The target here is the ribonuclease VapC from Pseudomonadota, the toxin half of a bacterial toxin–antitoxin pair; the chain shown may be one domain of it. The binder is a 66-residue minibinder, in which two helices lie against the target.

Target, VapC: MRVVDSSAWIEWLTQGPAADRLQGEMPARTECIVPTIVQLELAKWLERERDEEAVDSFFAYTATCIIAPLDTALARRAAEISAKHKLALADAIIYATAELHNADVLTLDAHFKDLDRVVYFSREQ
Starting binder: QISFTKSEARRLFFIFIALALAIDEAKAAREESGESEDDDEEEELSSLLDFVDKLLMIAFRLLILQ

All structures and all effects on binding described below were computed, and none was measured.

In the starting model, helix 1 of the binder placed F13, F14, I17 and L21 along the target's S57, A60, Y61 and T64. Charged residues flanked that strip: K6 paired with the target's D51 and E53, and D24 paired with its R29. On helix 2, D53 also met R29, while L56, M57 and F60 covered Y61 and its neighbors, with F60 reaching W12, L13, S57, F58 and Y61. R61 made polar contacts with W12 and Q23, L63 rested on S57, and L65 on T14 and Q15. I64 sat among L13, L46 and A54, and its backbone hydrogen-bonded to R50. This design was the first template, and each variant was compared with the best design so far.

The first variant carried two swaps, F14Y and R61K. F14, on helix 1, had rested on the target's A60. R61, near the end of helix 2, had hydrogen-bonded to the backbone of W12 and to Q23, and had lain against W12 and Q15. The pair was favored by the calculation, and both swaps were carried into the template. Y14 kept its contact with A60. K61 held on to W12 and its backbone and hydrogen-bonded to Q15 instead of Q23. Elsewhere, K6 lost its contacts with E53, and L65 lost Q15. The contacts do not clearly explain the gain, and the two swaps cannot be credited separately.

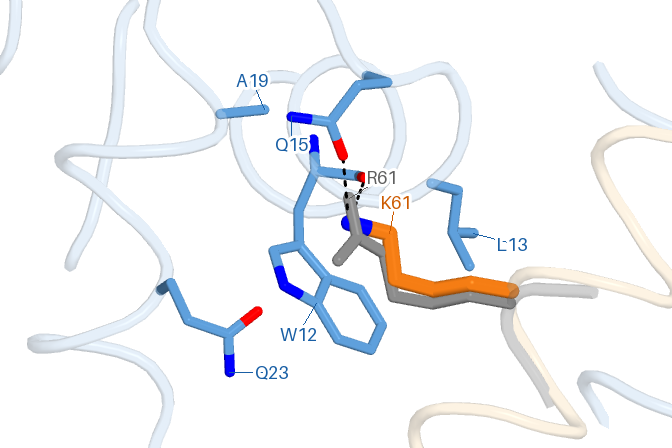
R61K, with the old side chain in gray, the new one in orange, and the target's W12, L13, Q15, A19 and Q23 in blue. Throughout, dashed lines are the polar contacts of just the one model drawn; the text goes by what most predictions agree on, which may be fewer bonds.

Next came four swaps together: I17M, L56M, F60I and I64P. In the template, I17 touched the target's T64, L56 touched Y61, F60 covered W12, L13, S57, F58 and Y61, and I64 filled the space by L13, L46 and A54 while its backbone hydrogen-bonded to R50. Computed binding went down by a large margin, and the template stayed as it was. The model could not place this binder reliably, so no new contacts can be read from it. Proline is a likely contributor, since it disrupts helices and cannot offer a backbone N–H, but the four swaps were never separated.

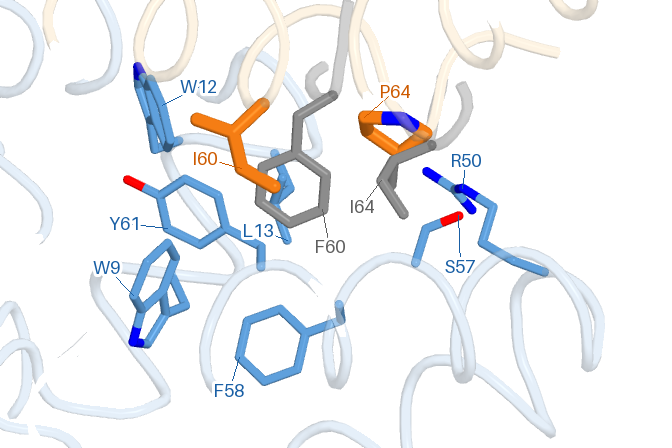
F60I and I64P, with the target's W9, W12, L13, R50, S57, F58 and Y61.

I17E and K61L were then tried as a pair. I17 had sat against the target's T64, and K61 had lain on W12 while hydrogen-bonding to that residue's backbone and to Q15. The variant was strongly disfavored by the calculation and was dropped. E17 still touched T64, and L61 rested on W12 and L13 without the polar contacts. K6 gained a salt bridge with E53, while F60 lost W12. One possible cost was the negative charge brought in at position 17, where a nonpolar side chain had been, though the pairing leaves this unproven.

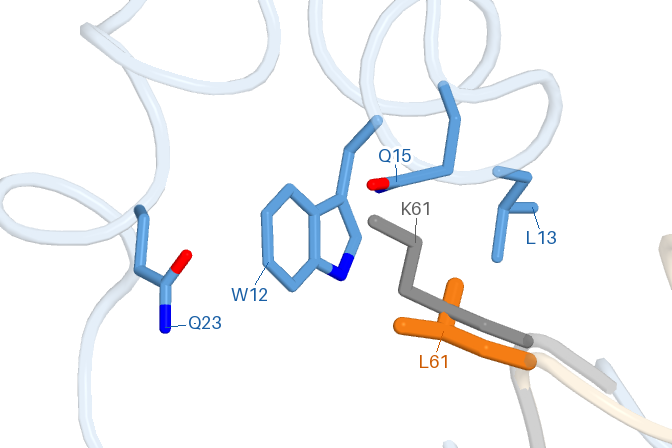
K61L, with the target's W12, L13, Q15 and Q23.

A single swap followed, F13L. F13 sits on helix 1, where its ring lay against the target's S57, A60 and Y61. This change was predicted to weaken binding greatly, and the template kept its phenylalanine. L13 touched only S57. I17 picked up A60, but L21 let go of T64. Leucine is smaller and has no aromatic ring, which probably explains the lost contact with Y61.

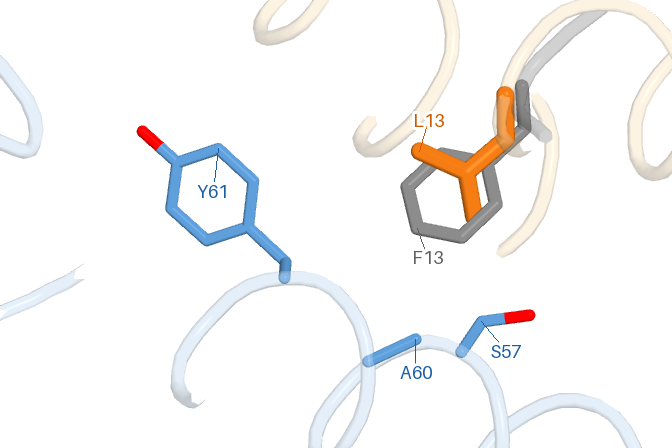
F13L, with the target's S57, A60 and Y61.

A20V enlarged a small residue on helix 1 that had only grazed the target's R29. The calculation saw no real difference, so A20 was retained. V20 did settle against R29, but L21 lost its contact with T64. The gain and the loss may have offset each other.

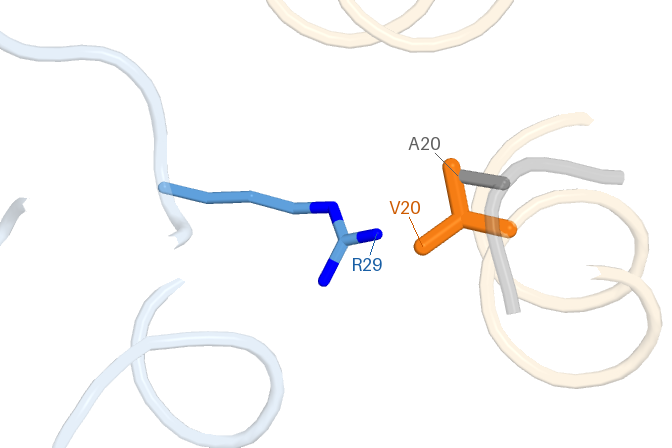
A20V, with the target's R29.

Four swaps made up the next variant: R10F, Y14F, L49V and F60L. R10 had both touched and paired in charge with the target's E53; Y14 had touched A60; L49 had been only marginally near R29; and F60 had covered W12, L13, S57, F58 and Y61. Computed binding went down, and none of the four was kept. F10 lay against E53 and D56, F14 stayed on A60, and V49 made no lasting contact. L60 kept L13, S57 and Y61 but lost W12 and F58, while I17 gained A60. Replacing a positive charge with a nonpolar ring beside two acids may have hurt, although the loss belongs to the set as a whole.

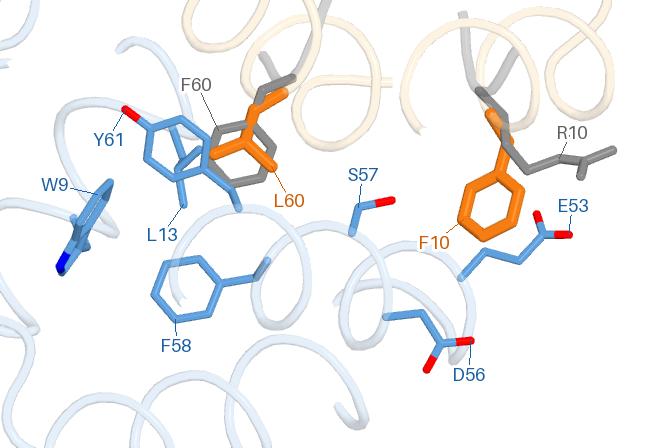
F60L and R10F, with the target's W9, L13, E53, D56, S57, F58 and Y61.

D24Y and L65Q changed one residue on each helix. D24 had formed a salt bridge with the target's R29, and L65 had rested on T14. The pair was predicted to weaken binding by a wide margin, and the template was unchanged. Y24 found no stable partner on the target, whereas the side chain of Q65 hydrogen-bonded to the backbone of L13. M57 gained M26, and D53 lost some of its contact with R29. The missing charge pair at position 24 is a reasonable suspect, but L65Q cannot be cleared.

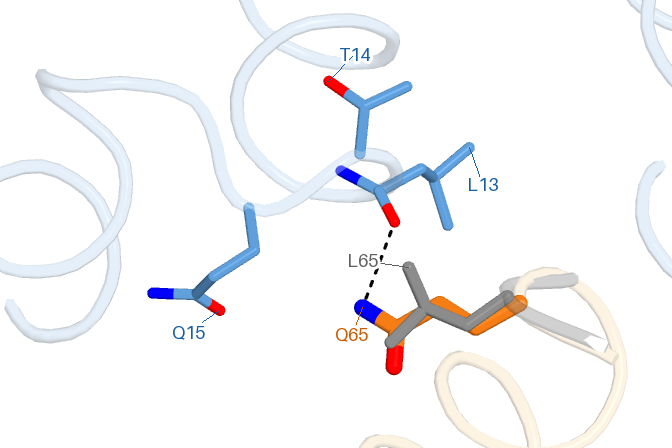
L65Q, with the target's L13, T14 and Q15.

K61T tested position 61 by itself. K61 had touched the target's W12 and hydrogen-bonded to its backbone and to Q15. Computed binding held level, and the lysine stayed. T61 came only loosely near W12 and L13, and F60 lost W12. Since so many contacts disappeared without a penalty, the lysine's polar contacts perhaps counted for little overall.

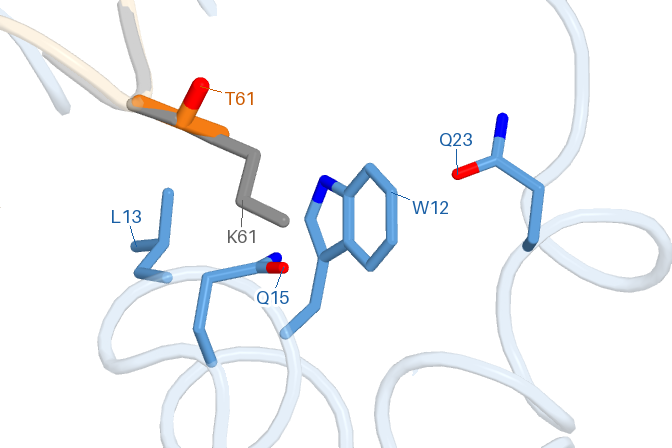
K61T, with the target's W12, L13, Q15 and Q23.

Another set of four combined K6H, R10K, F60V and K61W. K6 had paired with the target's D51, and R10 had touched and paired with E53. F60 had covered W12, L13, S57, F58 and Y61, and K61 had made its contacts with W12 and Q15. This variant was heavily disfavored by the calculation, and the template stood. The prediction gave no dependable placement, so the new contacts are unknown. Valine's small size at position 60 could have contributed, but nothing here isolates it.

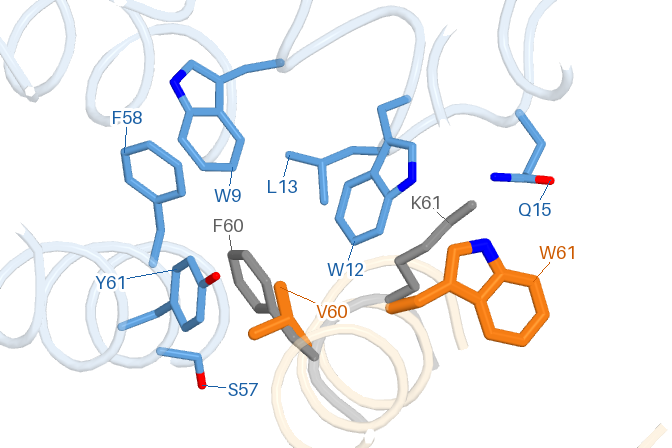
F60V and K61W, with the target's W9, W12, L13, Q15, S57, F58 and Y61.

K6R exchanged one positive side chain for another near the start of helix 1. K6 had formed a salt bridge with the target's D51. The swap, made alone, was predicted to strengthen binding, and R6 joined the template. R6 paired with both D51 and E53 and also lay against E53. Arginine is larger and keeps the positive charge, which probably helped it engage both acids.

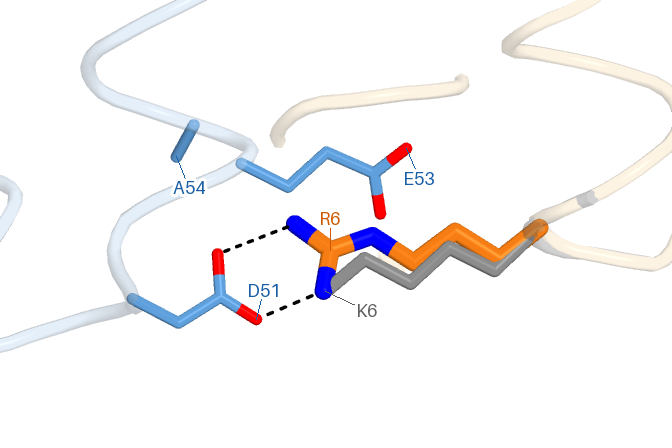
K6R, with the target's D51, E53 and A54.

L21S and I64W came next. L21 had touched the target's T64; I64 had rested among L13, L46 and A54, with its backbone hydrogen-bonded to R50. Computed binding fell sharply, and both original residues were kept. S21 had only a faint contact with T64. W64 covered L13, L46, R50 and A54, but the backbone hydrogen bond was gone. R6 now lay close to R50, which is also positive, while M57 lost Y61, K61 lost its hydrogen bond to Q15, and L63 lost E53. Tryptophan's bulk may have disturbed the surrounding fit, though L21S could share the blame.

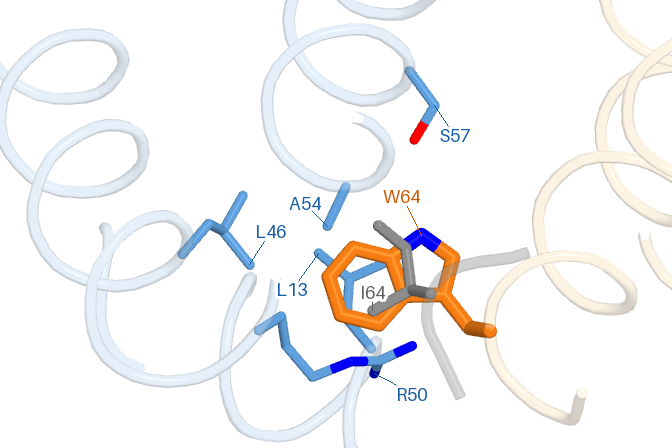
I64W, with the target's L13, L46, R50, A54 and S57.

In the next variant, F60L was paired with L63F. F60 had covered the target's W12, L13, S57, F58 and Y61, and L63 had rested on E53 and S57. The calculation put this variant about even with the template, which was left alone. L60 kept L13, S57 and Y61 but not W12 or F58, and F63 held the same two residues as L63. M57 gained M26 and K61 gained Q15, whereas R10 lost its salt bridge with E53 and I17 lost T64. The losses and gains may have balanced.

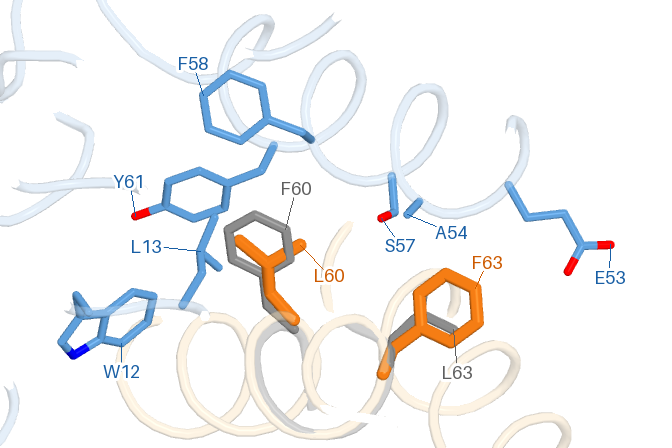
F60L and L63F, with the target's W12, L13, E53, A54, S57, F58 and Y61.

L63F returned, this time with R10K. L63 had touched the target's E53 and S57, and R10 had both touched and paired with E53. There was no meaningful shift in computed binding, and neither swap was adopted. K10 kept the salt bridge but lost the closer packing against E53, and F63 again touched E53 and S57. Keeping the positive charge at position 10 is probably part of why little changed.

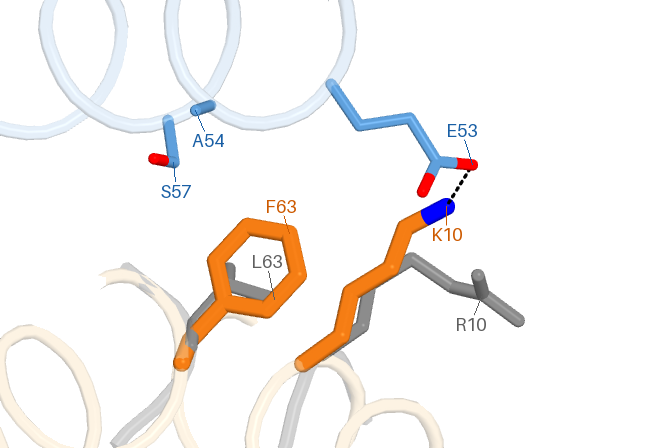
L63F and R10K, with the target's E53, A54 and S57.

D53S and L56I altered two residues on helix 2. D53 had touched the target's R29 and formed a salt bridge with it, and L56 had lain against Y61. Together they were predicted to weaken binding severely, so the template did not change. S53 hydrogen-bonded to R29 and still touched it, I56 kept Y61, and L63 lost E53. Serine has no charge to pair with R29, a likely part of the loss, but the effect of L56I remains unseparated.

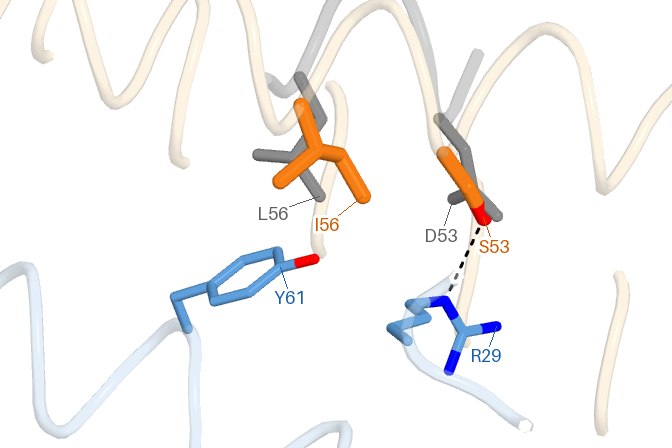
D53S and L56I, with the target's R29 and Y61.

F13W put a larger aromatic residue where F13 had touched the target's S57, A60 and Y61. This single swap was disfavored by the calculation, again by a large margin, and F13 remained. The modelled placement was too uncertain to show what W13 touched. Tryptophan may simply have been too big for the space.

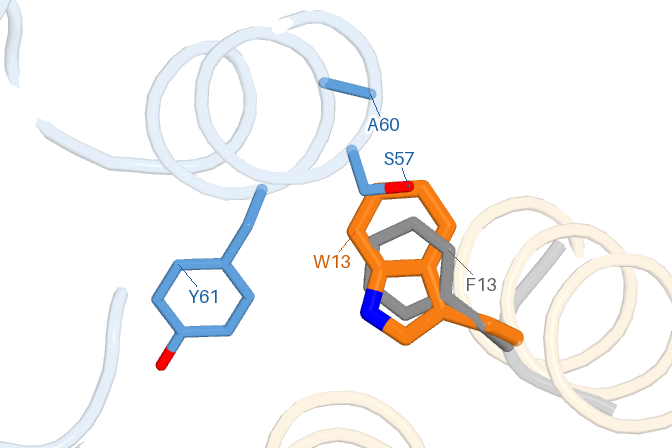
F13W, with the target's S57, A60 and Y61.

Four swaps then arrived together: I17L, L19M, M57Q and L63F. I17 had touched the target's T64, L19 had made no lasting contact, M57 had rested on W12 and Y61, and L63 on E53 and S57. Computed binding went up, and all four entered the template. L17 reached A60 as well as T64, and F63 added A54 to its earlier partners. M19 still made no contact. Q57 kept W12 and hydrogen-bonded to Q23 and Y61, while K61 gained a hydrogen bond to Q23. In exchange, F13 and Y14 lost A60, and D53 lost its packing against R29. Glutamine's polar side chain plausibly helped beside Q23, but the credit belongs to the group.

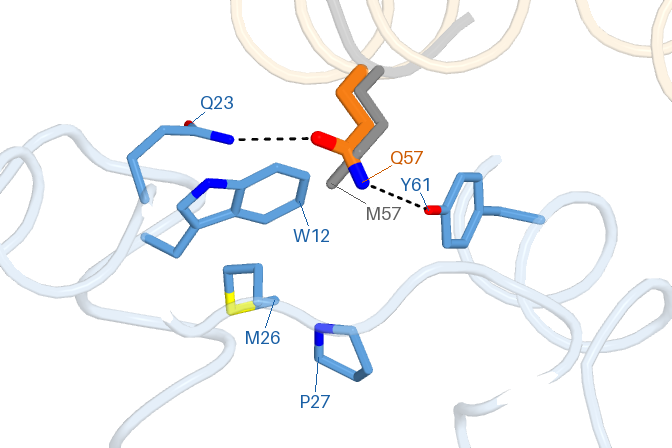
M57Q, with the target's W12, Q23, M26, P27 and Y61.

E41I replaced an acid on helix 2 that had no lasting contact with the target. The result was a tie, and E41 stayed. I41 made no contact either, which fits the absence of any clear effect.

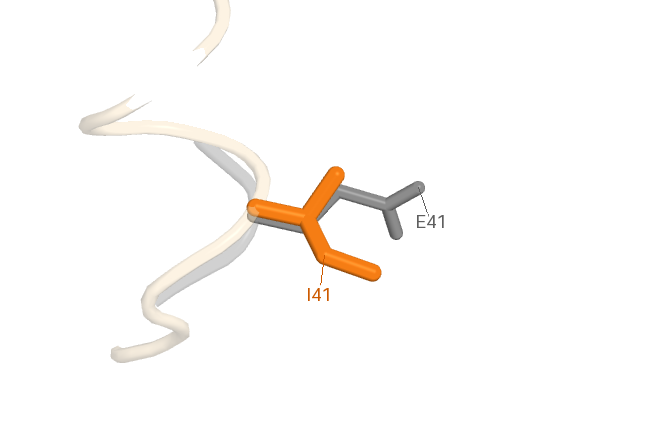
E41I, with no target residue close enough to be drawn.

The best design overall was therefore the template formed by I17L, L19M, M57Q and L63F on top of the earlier F14Y, R61K and K6R. It was predicted to bind far better than the start, with a confidently modelled interface.

Final binder: QISFTRSEARRLFYIFLAMALAIDEAKAAREESGESEDDDEEEELSSLLDFVDKLLQIAFKLFILQ

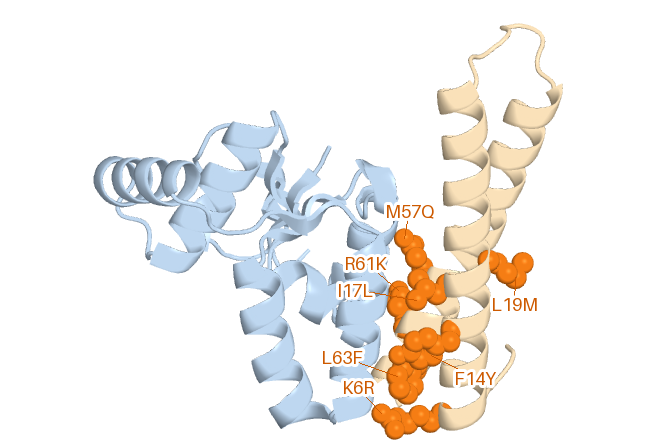
The whole final complex, with the target in pale blue, the binder in pale orange, and the side chains that differ from the start as orange spheres.

What did the predictions favor for this target? The clearest lesson was at position 13, which faces the target's S57 and Y61: phenylalanine was favored, and both leucine and tryptophan, each tested alone, cost a great deal. At position 6, arginine was favored over lysine beside D51 and E53. Position 10 seemed to want a positive charge near E53; lysine was tolerated there in one pair, and the set containing phenylalanine did worse.

The target's R29 called for acids, and keeping D24 and D53 is the cautious choice, although both were changed only in pairs. Nonpolar side chains suited positions 17 and 21, near T64, with leucine at 17 part of a favored set. At 64, isoleucine fitted between L13, L46 and A54; proline and tryptophan appeared only in variants that lost heavily. Phenylalanine at 60 gave the broadest contact, but leucine broke even alongside L63F, so it is not strictly required. Glutamine at 57 and phenylalanine at 63 belonged to a favored set, yet L63F had shown no gain in two earlier pairs.

Position 61 was forgiving, at least of threonine, and valine at 20 made no difference. The predictions thus favor a nonpolar strip with F13 at its heart, positive charge facing D51 and E53, and negative charge facing R29. They advise against resizing F13, and they give reason for caution about removing the charges that face R29 or placing a charge at position 17.